Our target is a bacterial response regulator receiver protein.

Target sequence: MKEKTILLVEDSEDDVFFFQRALNRKGAKYPVQVAMDGDEAVNYLSGKGAFSDRTRHPLPDLIFLDIQMPRMNGHEVLRWIREQPELRTIPVVILSTSSQPIDIQRANAAGGNAYLLKTSNSEKFGTILDHTLYFWLEANQRLA

Starting nanobody, numbered sequentially along the chain: EVQLVESGGGLVQAGGSLRLSCVASGISIGMHLLAWYRQPPGNERDWVATISGGDTAYADSVKGRFTVSRDNAKNTLYLQMNSLEPEDTATYYCWDISVDIWGQGTLVTVSS

A model of the two together, with the target as the first chain:
């Protein structure tokens, strides 16, 4: 499959559902793989265990990472990604409920590419995601 | 309160240049996904350019003529517009996508 793949790292089933619903409202057509915590994200990106079949679990072209996962700090996952030679150039878009400058600074220091504030408005979030996907997957030449 | 305020619009002759500014207050934009849009009279907003970190993208109609940039020390997004043509006439808006805030817009009129 030559299709570009998104990885969503999000520990809330409701937020995963909301993300997928928002994405579908505007016709975004990229397959979305889901990792429900930081360990699963690392296993997915490392190709370990169930994720070793890269036909079924391709390396993503774009990662959305919830920075506020209770069991594993998203900053730790992001730093780990940036330390992996094969993964360190994959764009990572941070998802967060926080607009606090310190939280944005931490995401930047850990190597995040962009920061998106979560919103409960499905149509607005769909519009934001549509532009974000277009920028990172279609318009931004560094990913090609 | 988070605000974006555009400035630098005005009347310019075809072939001329303008630099638009979008000053953010209440938040640091250093890692934000930021865009310029424009709304020609009687039309919908059209995408112009987007910047995130060191990465940029442009609409085909402005590639090579417009440059998006930012100055983190001044918390300001810029749009340098060169070789302006009458079809560039529009109200230009900045959009901070990361927090979903729009500016009020600045009018650019390009005369022939």
């Amino acid at each position: 499959m030559k299709e570009k793949t998104i990885l969503l790292v999000e520990d809330s089933e409701d937020d995963v559902f909301f993300f997928q619903r928002a994405l579908n409202r505007k016709g975004a057509k990229y397959p979305v793989q889901v990792a429900m915590d930081g360990d699963e994200a690392v296993n997915y990106l490392s190709g370990k265990g169930a994720f070793s079949d890269r036909t079924r679990h391709p390396l993503p072209d774009l990662i959305f990472l919830d920075i506020q996962m209770p069991r594993m700090n998203g900053h730790e996952v992001l730093r780990w990604i940036r330390e992996q030679p094969e993964l360190r150039t994959i764009p990572v878009v941070i998802l967060s409920t926080s607009s606090q400058p310190i939280d944005i600074q931490r995401a930047n220091a850990a190597g995040g590419n962009a920061y998106l504030l979560k919103t409960s408005n499905s149509e607005k979030f769909g519009t934001i995601l549509d532009h974000t996907l277009y920028f990172w997957l279609e318009a931004n030449q560094r990913l090609a | 309160e988070v605000q974006l305020v555009e400035s630098g619009g005005g009347l310019v002759q075809a072939g001329g240049s303008l630099r638009l500014s979008c000053v953010a207050s209440g938040i640091s934009i250093g890692m934000h996904l930021l865009a310029w849009y424009r709304q020609p009279p009687g039309n919908e907003r059209d995408w112009v350019a987007t910047i995130s970190g060191g990465d940029t993208a442009y609409a085909d109609s402005v590639k090579g003529r417009f440059t998006v940039s930012r100055d983190n020390a001044k918390n300001t997004l810029y749009l340098q517009m060169n070789s302006l043509e009458p079809e560039d006439t529009a109200t230009y808006y900045c959009w901070d996508i990361s927090v979903d805030i729009w500016g009020q817009g600045t009018l650019v009129t390009v005369s022939s």

Every structure and outcome here is a computer prediction, with no experimental confirmation.

## Trial 1: Asp100Lys

The Asp100Lys change seems to hurt predicted binding badly relative to the template, our best design so far. The binder's Asp100, in CDR3, rests against target Ile128. With lysine we get no reliable pose, so contacts cannot explain the loss, though repulsion from the target's nearby Lys124 is possible.

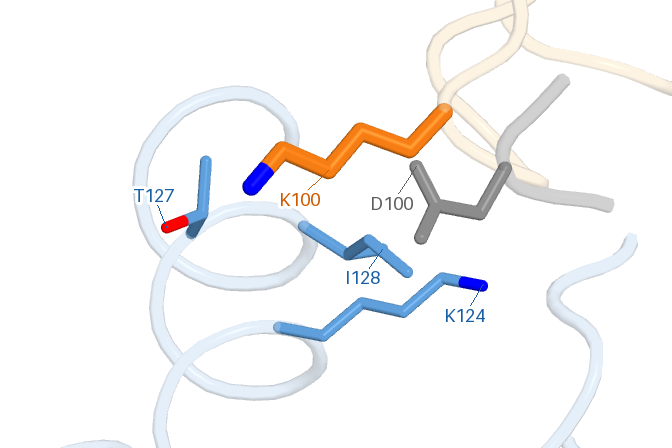
Asp100Lys near target Lys124, Thr127 and Ile128, with the old side chain gray, the new one orange and target residues blue. The close-ups each come from a single predicted structure, whose polar contacts are dashed; the text counts only contacts that most of the models share.

## Trial 2: Ser52Phe

Ser52Phe likely makes the binder much looser than the template in the prediction. Ser52, in CDR2, touches target Phe135 and Trp136 and hydrogen-bonds to the backbone of Asn113. Phenylalanine keeps the aromatic contacts but cannot make that bond, and the binder's Asp55 loses its salt bridge to target Arg142. The ring may be too bulky here.

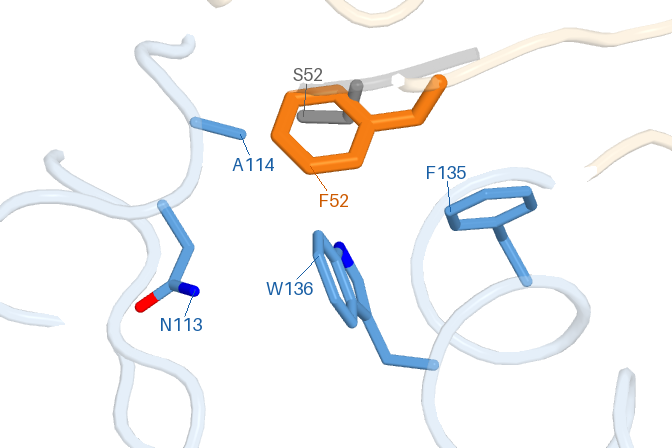
Ser52Phe beside target Asn113, Phe135 and Trp136.

## Trial 3: Trp95Arg

With Trp95Arg, the modelled binder appears to hold the target less tightly. This CDR3 tryptophan lies against His131, on a target helix. Arginine hydrogen-bonds to that histidine instead, and the binder's Asp55 again loses its salt bridge. A broad ring probably suits this spot better than a flexible, charged chain.

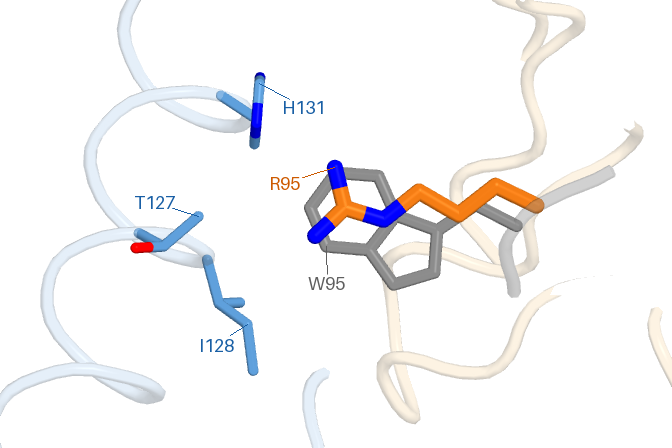
Trp95Arg with target Thr127, Ile128 and His131.

## Trial 4: Asp55Glu

For Asp55Glu, predicted binding is worse than the template's. Asp55, in CDR2, touches target Phe135, Trp136, Asn140 and Arg142. Glutamate keeps the aromatic contacts and the salt bridge to Arg142, but packs against neither Asn140 nor Arg142. Preserving a charge pair, then, does not guarantee an equally good fit.

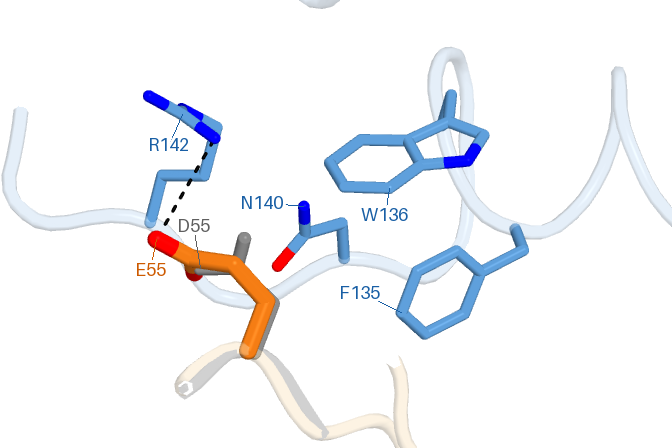
Asp55Glu among target Phe135, Trp136, Asn140 and Arg142.

## Trial 5: Ile97Phe

What Ile97Phe does, basically, is reduce predicted binding. Ile97, in CDR3, touches both Ile128 and His131 on the target helix, while phenylalanine reaches only His131. Losing the hydrophobic contact with Ile128 plausibly costs this template some grip.

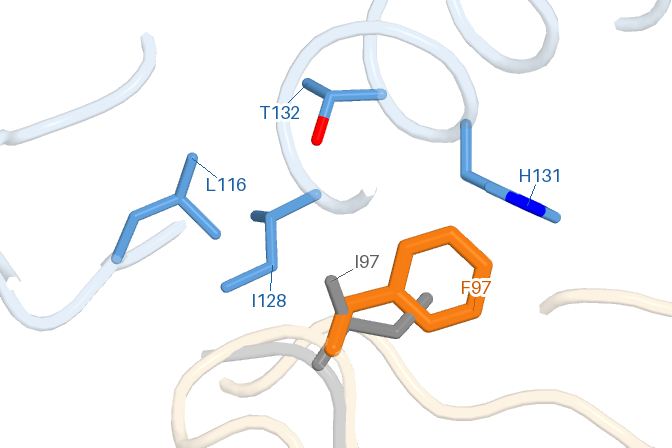
Ile97Phe near target Ile128, His131 and Thr132.

## Trial 6: Leu33Met

The Leu33Met change seems to help predicted binding, and we carry it forward. Leu33, in CDR1, sits against target Thr132 and Phe135. Methionine keeps both and reaches Ala114 on the neighboring strand, although the binder's Met31 lets go of target Ala107, Gly112 and Ala114. A longer, unbranched hydrophobic chain may better fill the space between helix and strand.

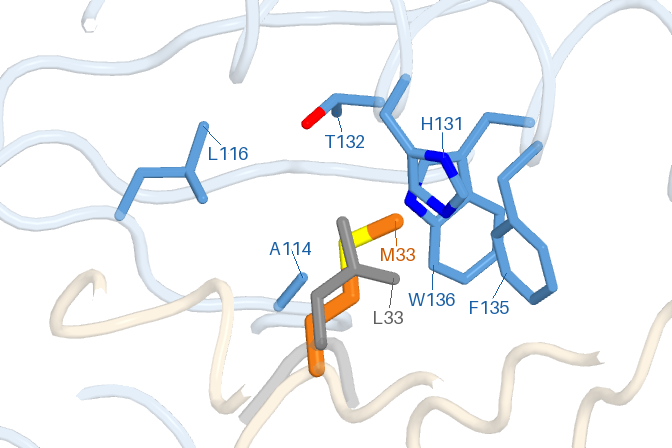
Leu33Met with target Ala114, Thr132 and Phe135.

## Trial 7: Asp55Arg

Asp55Arg likely makes the binder tighter in the prediction, and it joins Met33 in the template. Going in, Asp55 touches only target Phe135 and Trp136. Arginine touches Phe135 and extends to Gln141 and Leu143 in the target's C-terminal tail.

Now look at its neighbors: binder Gly54 and Thr56 gain backbone hydrogen bonds to target Ala144 and Arg142, respectively. Lengthening the acid with glutamate did not help, so I infer that reach combined with a positive charge, or at least no negative one, lets CDR2 pair with the tail.

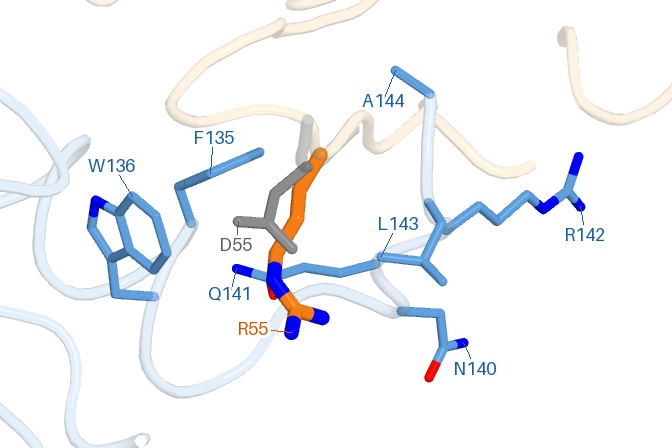
Asp55Arg with target Phe135, Trp136 and the tail from Asn140 to Ala144.

## Trial 8: Gly53Ser

With Gly53Ser, the modelled binder appears to bind about as tightly as before. Gly53, in CDR2, only grazes target Asn113 and Trp136. Serine makes fuller contact with Asn113, but the binder's Tyr37 loses its hydrogen bond to target His131. Those changes may cancel, and we keep glycine.

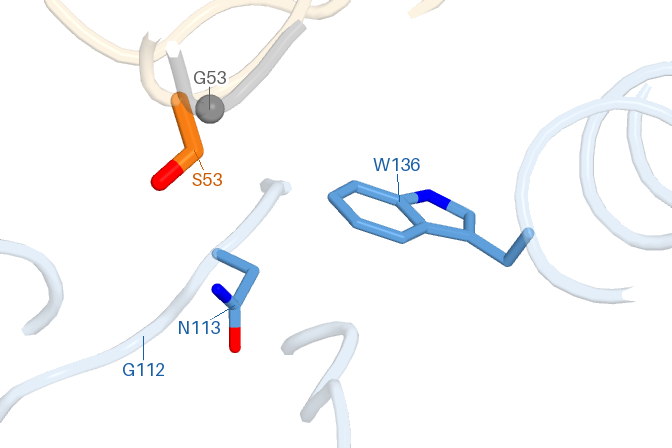
Gly53Ser beside target Gly112, Asn113 and Trp136.

## Trial 9: Thr50Val

For Thr50Val, predicted binding is far worse than the template's. Thr50, in CDR2, touches target Phe135 and hydrogen-bonds to His131. Valine has nearly the same shape and keeps the Phe135 contact, but has no hydroxyl for the bond. The binder's Trp47 also leaves His131, and the backbone bonds from Gly54 and Thr56 to the tail disappear. That hydroxyl probably helps seat the whole loop.

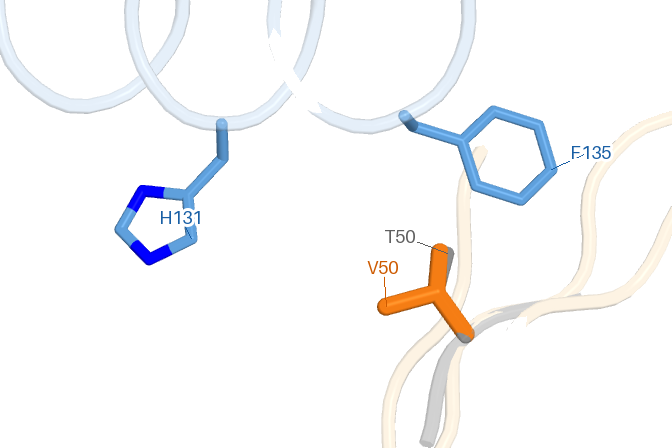
Thr50Val against target His131 and Phe135.

## Trial 10: Gly30Leu

What Gly30Leu does, basically, is boost predicted binding, so it enters the template alongside Met33 and Arg55. Gly30, in CDR1, has no consistent contact with the target. Leucine reaches Ile104 and Gln105 on a second target helix, and the binder's Met31 regains a backbone hydrogen bond with target Tyr115. The likely benefit is covering hydrophobic surface that glycine cannot reach.

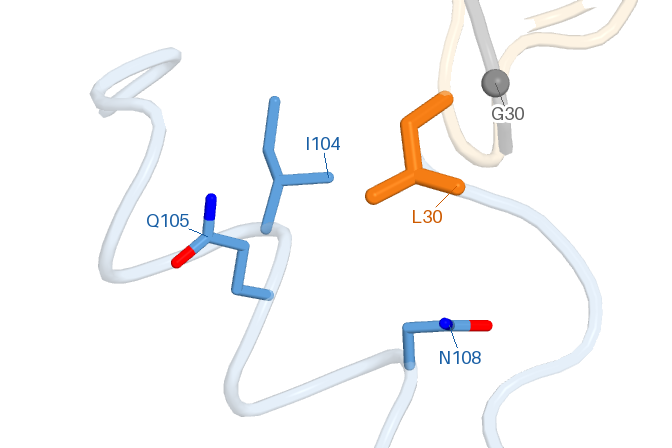
Gly30Leu near target Ile104, Gln105 and Asn108.

## Trial 11: Ile97Phe

On the updated template, the Ile97Phe change seems to do little to predicted binding. This time the ring keeps both of isoleucine's target partners, Ile128 and His131, and adds Thr132. Meanwhile, binder Met33 trades target Phe135 for Leu116, and Arg55 loses target Trp136. Retaining Ile128 may be why the earlier penalty is gone: the same edit can fare differently in a new setting. Isoleucine stays.

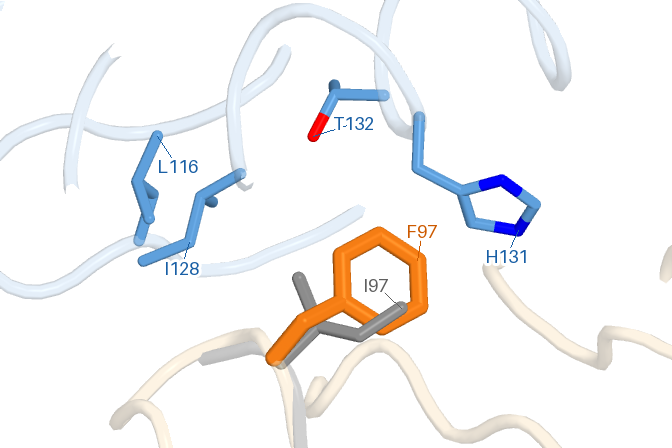
Ile97Phe among target Leu116, Ile128, His131 and Thr132.

## Trial 12: Thr56Ile

Thr56Ile likely leaves the binder neither tighter nor looser in the prediction. In this CDR2 position, both residues touch target Ala144 and make a backbone hydrogen bond with Arg142. That bond needs no particular side chain, which probably explains the tolerance. We keep threonine.

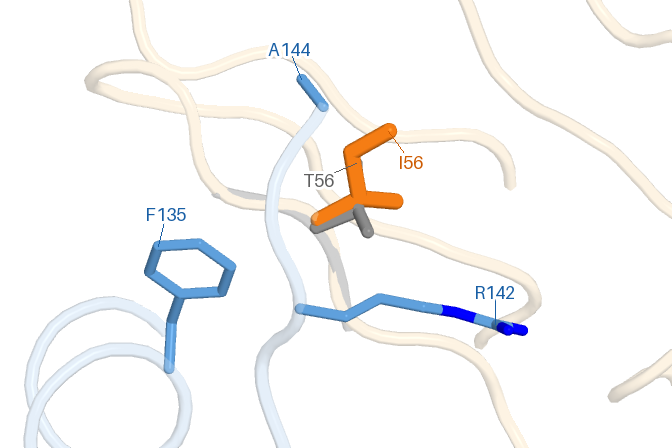
Thr56Ile beside target Phe135, Arg142 and Ala144.

## Trial 13: Ser52Asp

With Ser52Asp, the modelled binder appears to bind far less tightly. Ser52 now touches only target Phe135. Aspartate adds Ala114 and Trp136, even hydrogen-bonding to the tryptophan, while binder Met33 loses target Ala114 and Thr56 loses Ala144. Burying a charge among hydrophobic residues may cost more than the bond returns. Together with phenylalanine, this suggests a site for something small and neutral.

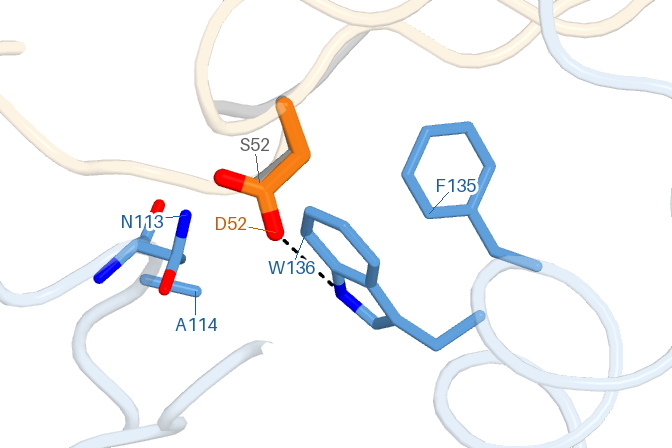
Ser52Asp among target Asn113, Ala114, Phe135 and Trp136.

## Trial 14: Ala57Ile

For Ala57Ile, predicted binding is worse than the template's. Ala57, in CDR2, touches target Phe135, and isoleucine adds Tyr134 and Ala139. But next door, the binder's Thr56 loses its backbone bond to target Arg142. The extra bulk may nudge loop and tail apart.

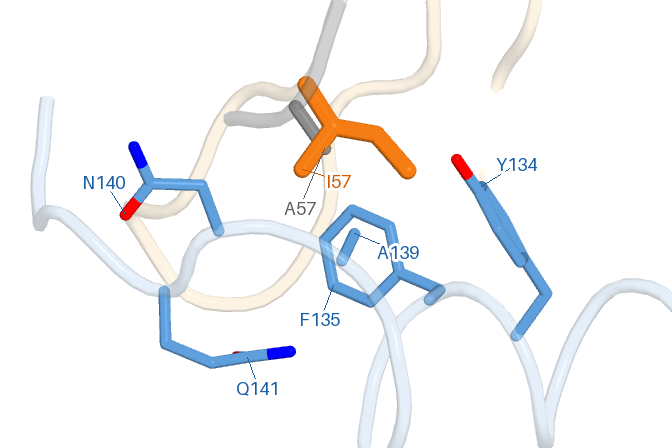
Ala57Ile near target Tyr134, Phe135 and Ala139.

## Trial 15: Met33Asn

What Met33Asn does, basically, is sharply reduce predicted binding. The binder's Met33 spans target Ala114, Thr132 and Phe135, whereas asparagine only brushes Ala114, Tyr115 and Leu116. Across leucine, methionine and asparagine, the pattern suggests a pocket that rewards both length and hydrophobicity.

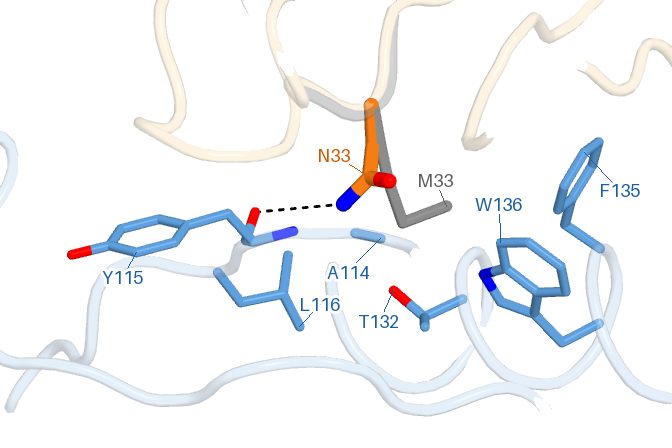
Met33Asn with target Ala114, Tyr115, Leu116, Thr132 and Phe135.

## Trial 16: Arg55Lys

The Arg55Lys change seems to make little difference to predicted binding. Lysine keeps the CDR2 arginine's contacts with target Phe135, Gln141 and Leu143, and drops one that arginine makes in this template, with Trp136. A long, positively charged side chain of either kind appears sufficient, and arginine stays.

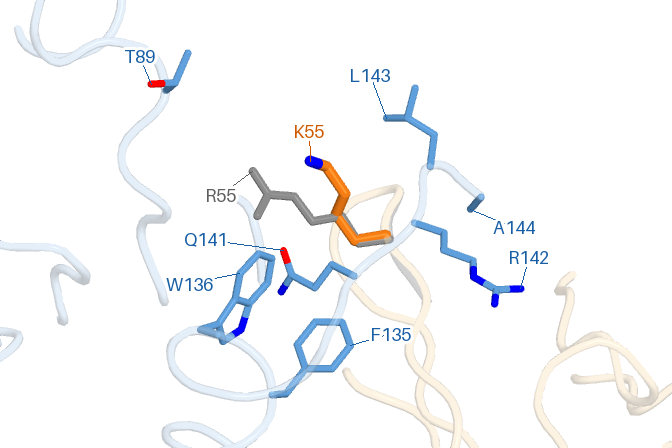
Arg55Lys with target Phe135, Trp136, Gln141 and Leu143.

## Trial 17: Ser98Val

Ser98Val likely makes the binder much looser in the prediction. Ser98, in CDR3, ties into the target strand, with a hydrogen bond to the backbone of Tyr115 and a backbone-to-backbone bond with Leu117. Valine merely touches Leu117. The binder's Val99 and Asp100 lose target Leu117 and Ile128, respectively, and a new salt bridge from Asp100 to target Lys124 does not compensate. Serine probably holds this loop in register.

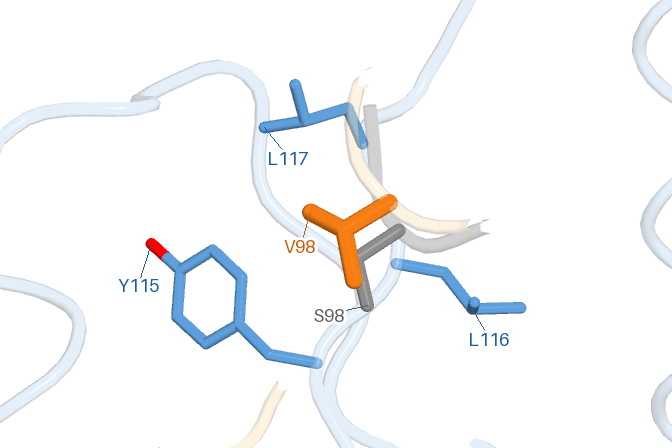
Ser98Val along target Tyr115, Leu116 and Leu117.

## Trial 18: Gly54Arg

With Gly54Arg, the modelled binder appears to bind about as tightly as the template. This CDR2 position keeps its backbone bond with target Ala144, and the arginine side chain finds no partner. Contacts shift elsewhere, including loss of binder Gly53's backbone bond to target Asn113, with no clear net effect. We keep glycine.

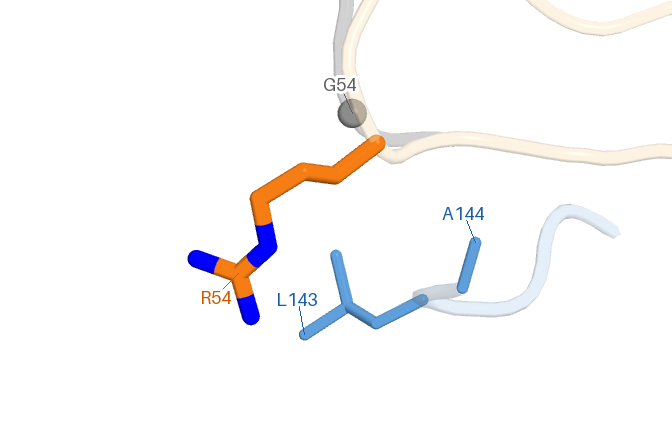
Gly54Arg beside target Leu143 and Ala144.

## What this target wants

Our best design carries Gly30Leu/Leu33Met/Asp55Arg. It is predicted to bind far better than the starting nanobody, with a confidently modelled interface.

Final sequence: EVQLVESGGGLVQAGGSLRLSCVASGISILMHMLAWYRQPPGNERDWVATISGGRTAYADSVKGRFTVSRDNAKNTLYLQMNSLEPEDTATYYCWDISVDIWGQGTLVTVSS

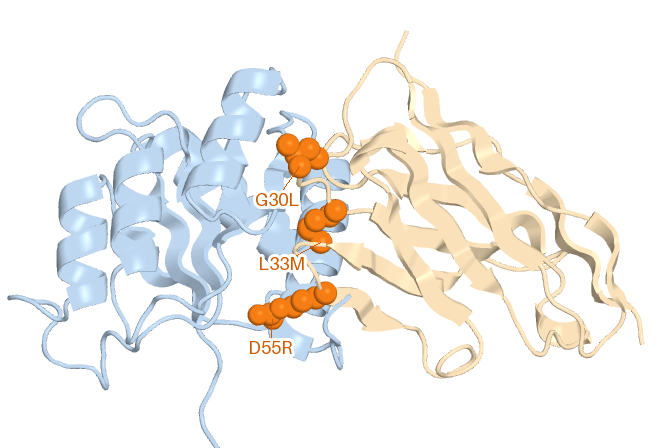
The whole final complex, with the target pale blue, the binder pale orange and side chains that differ from the start as orange spheres.

The predictions favor hydrophobic reach in CDR1: leucine at 30 against target Ile104 and Gln105, and methionine at 33 between Ala114, Thr132 and Phe135. The binder's Met31, never varied, links the Ile104 helix to the Tyr115 strand.

Around target His131, they favor Thr50's hydroxyl, Trp95's ring and a hydrophobic residue at 97 that also reaches target Ile128. Framework residues Tyr37 and Trp47, also untested, complete that cluster. Along the target strand, they favor Ser98 and its hydrogen bonds.

At the target's tail, they favor arginine or lysine at binder position 55, flanked by backbone bonds from 54 and 56. Those two positions, and 53, tolerate the substitutions tried.

Finally, the predictions argue against bulk or negative charge at binder position 52, bulk at 57, a short polar residue at 33, arginine at 95, lysine at 100, and removing the hydroxyl at 50 or 98. Added contacts tend to pay off in these models when the existing hydrogen bonds survive.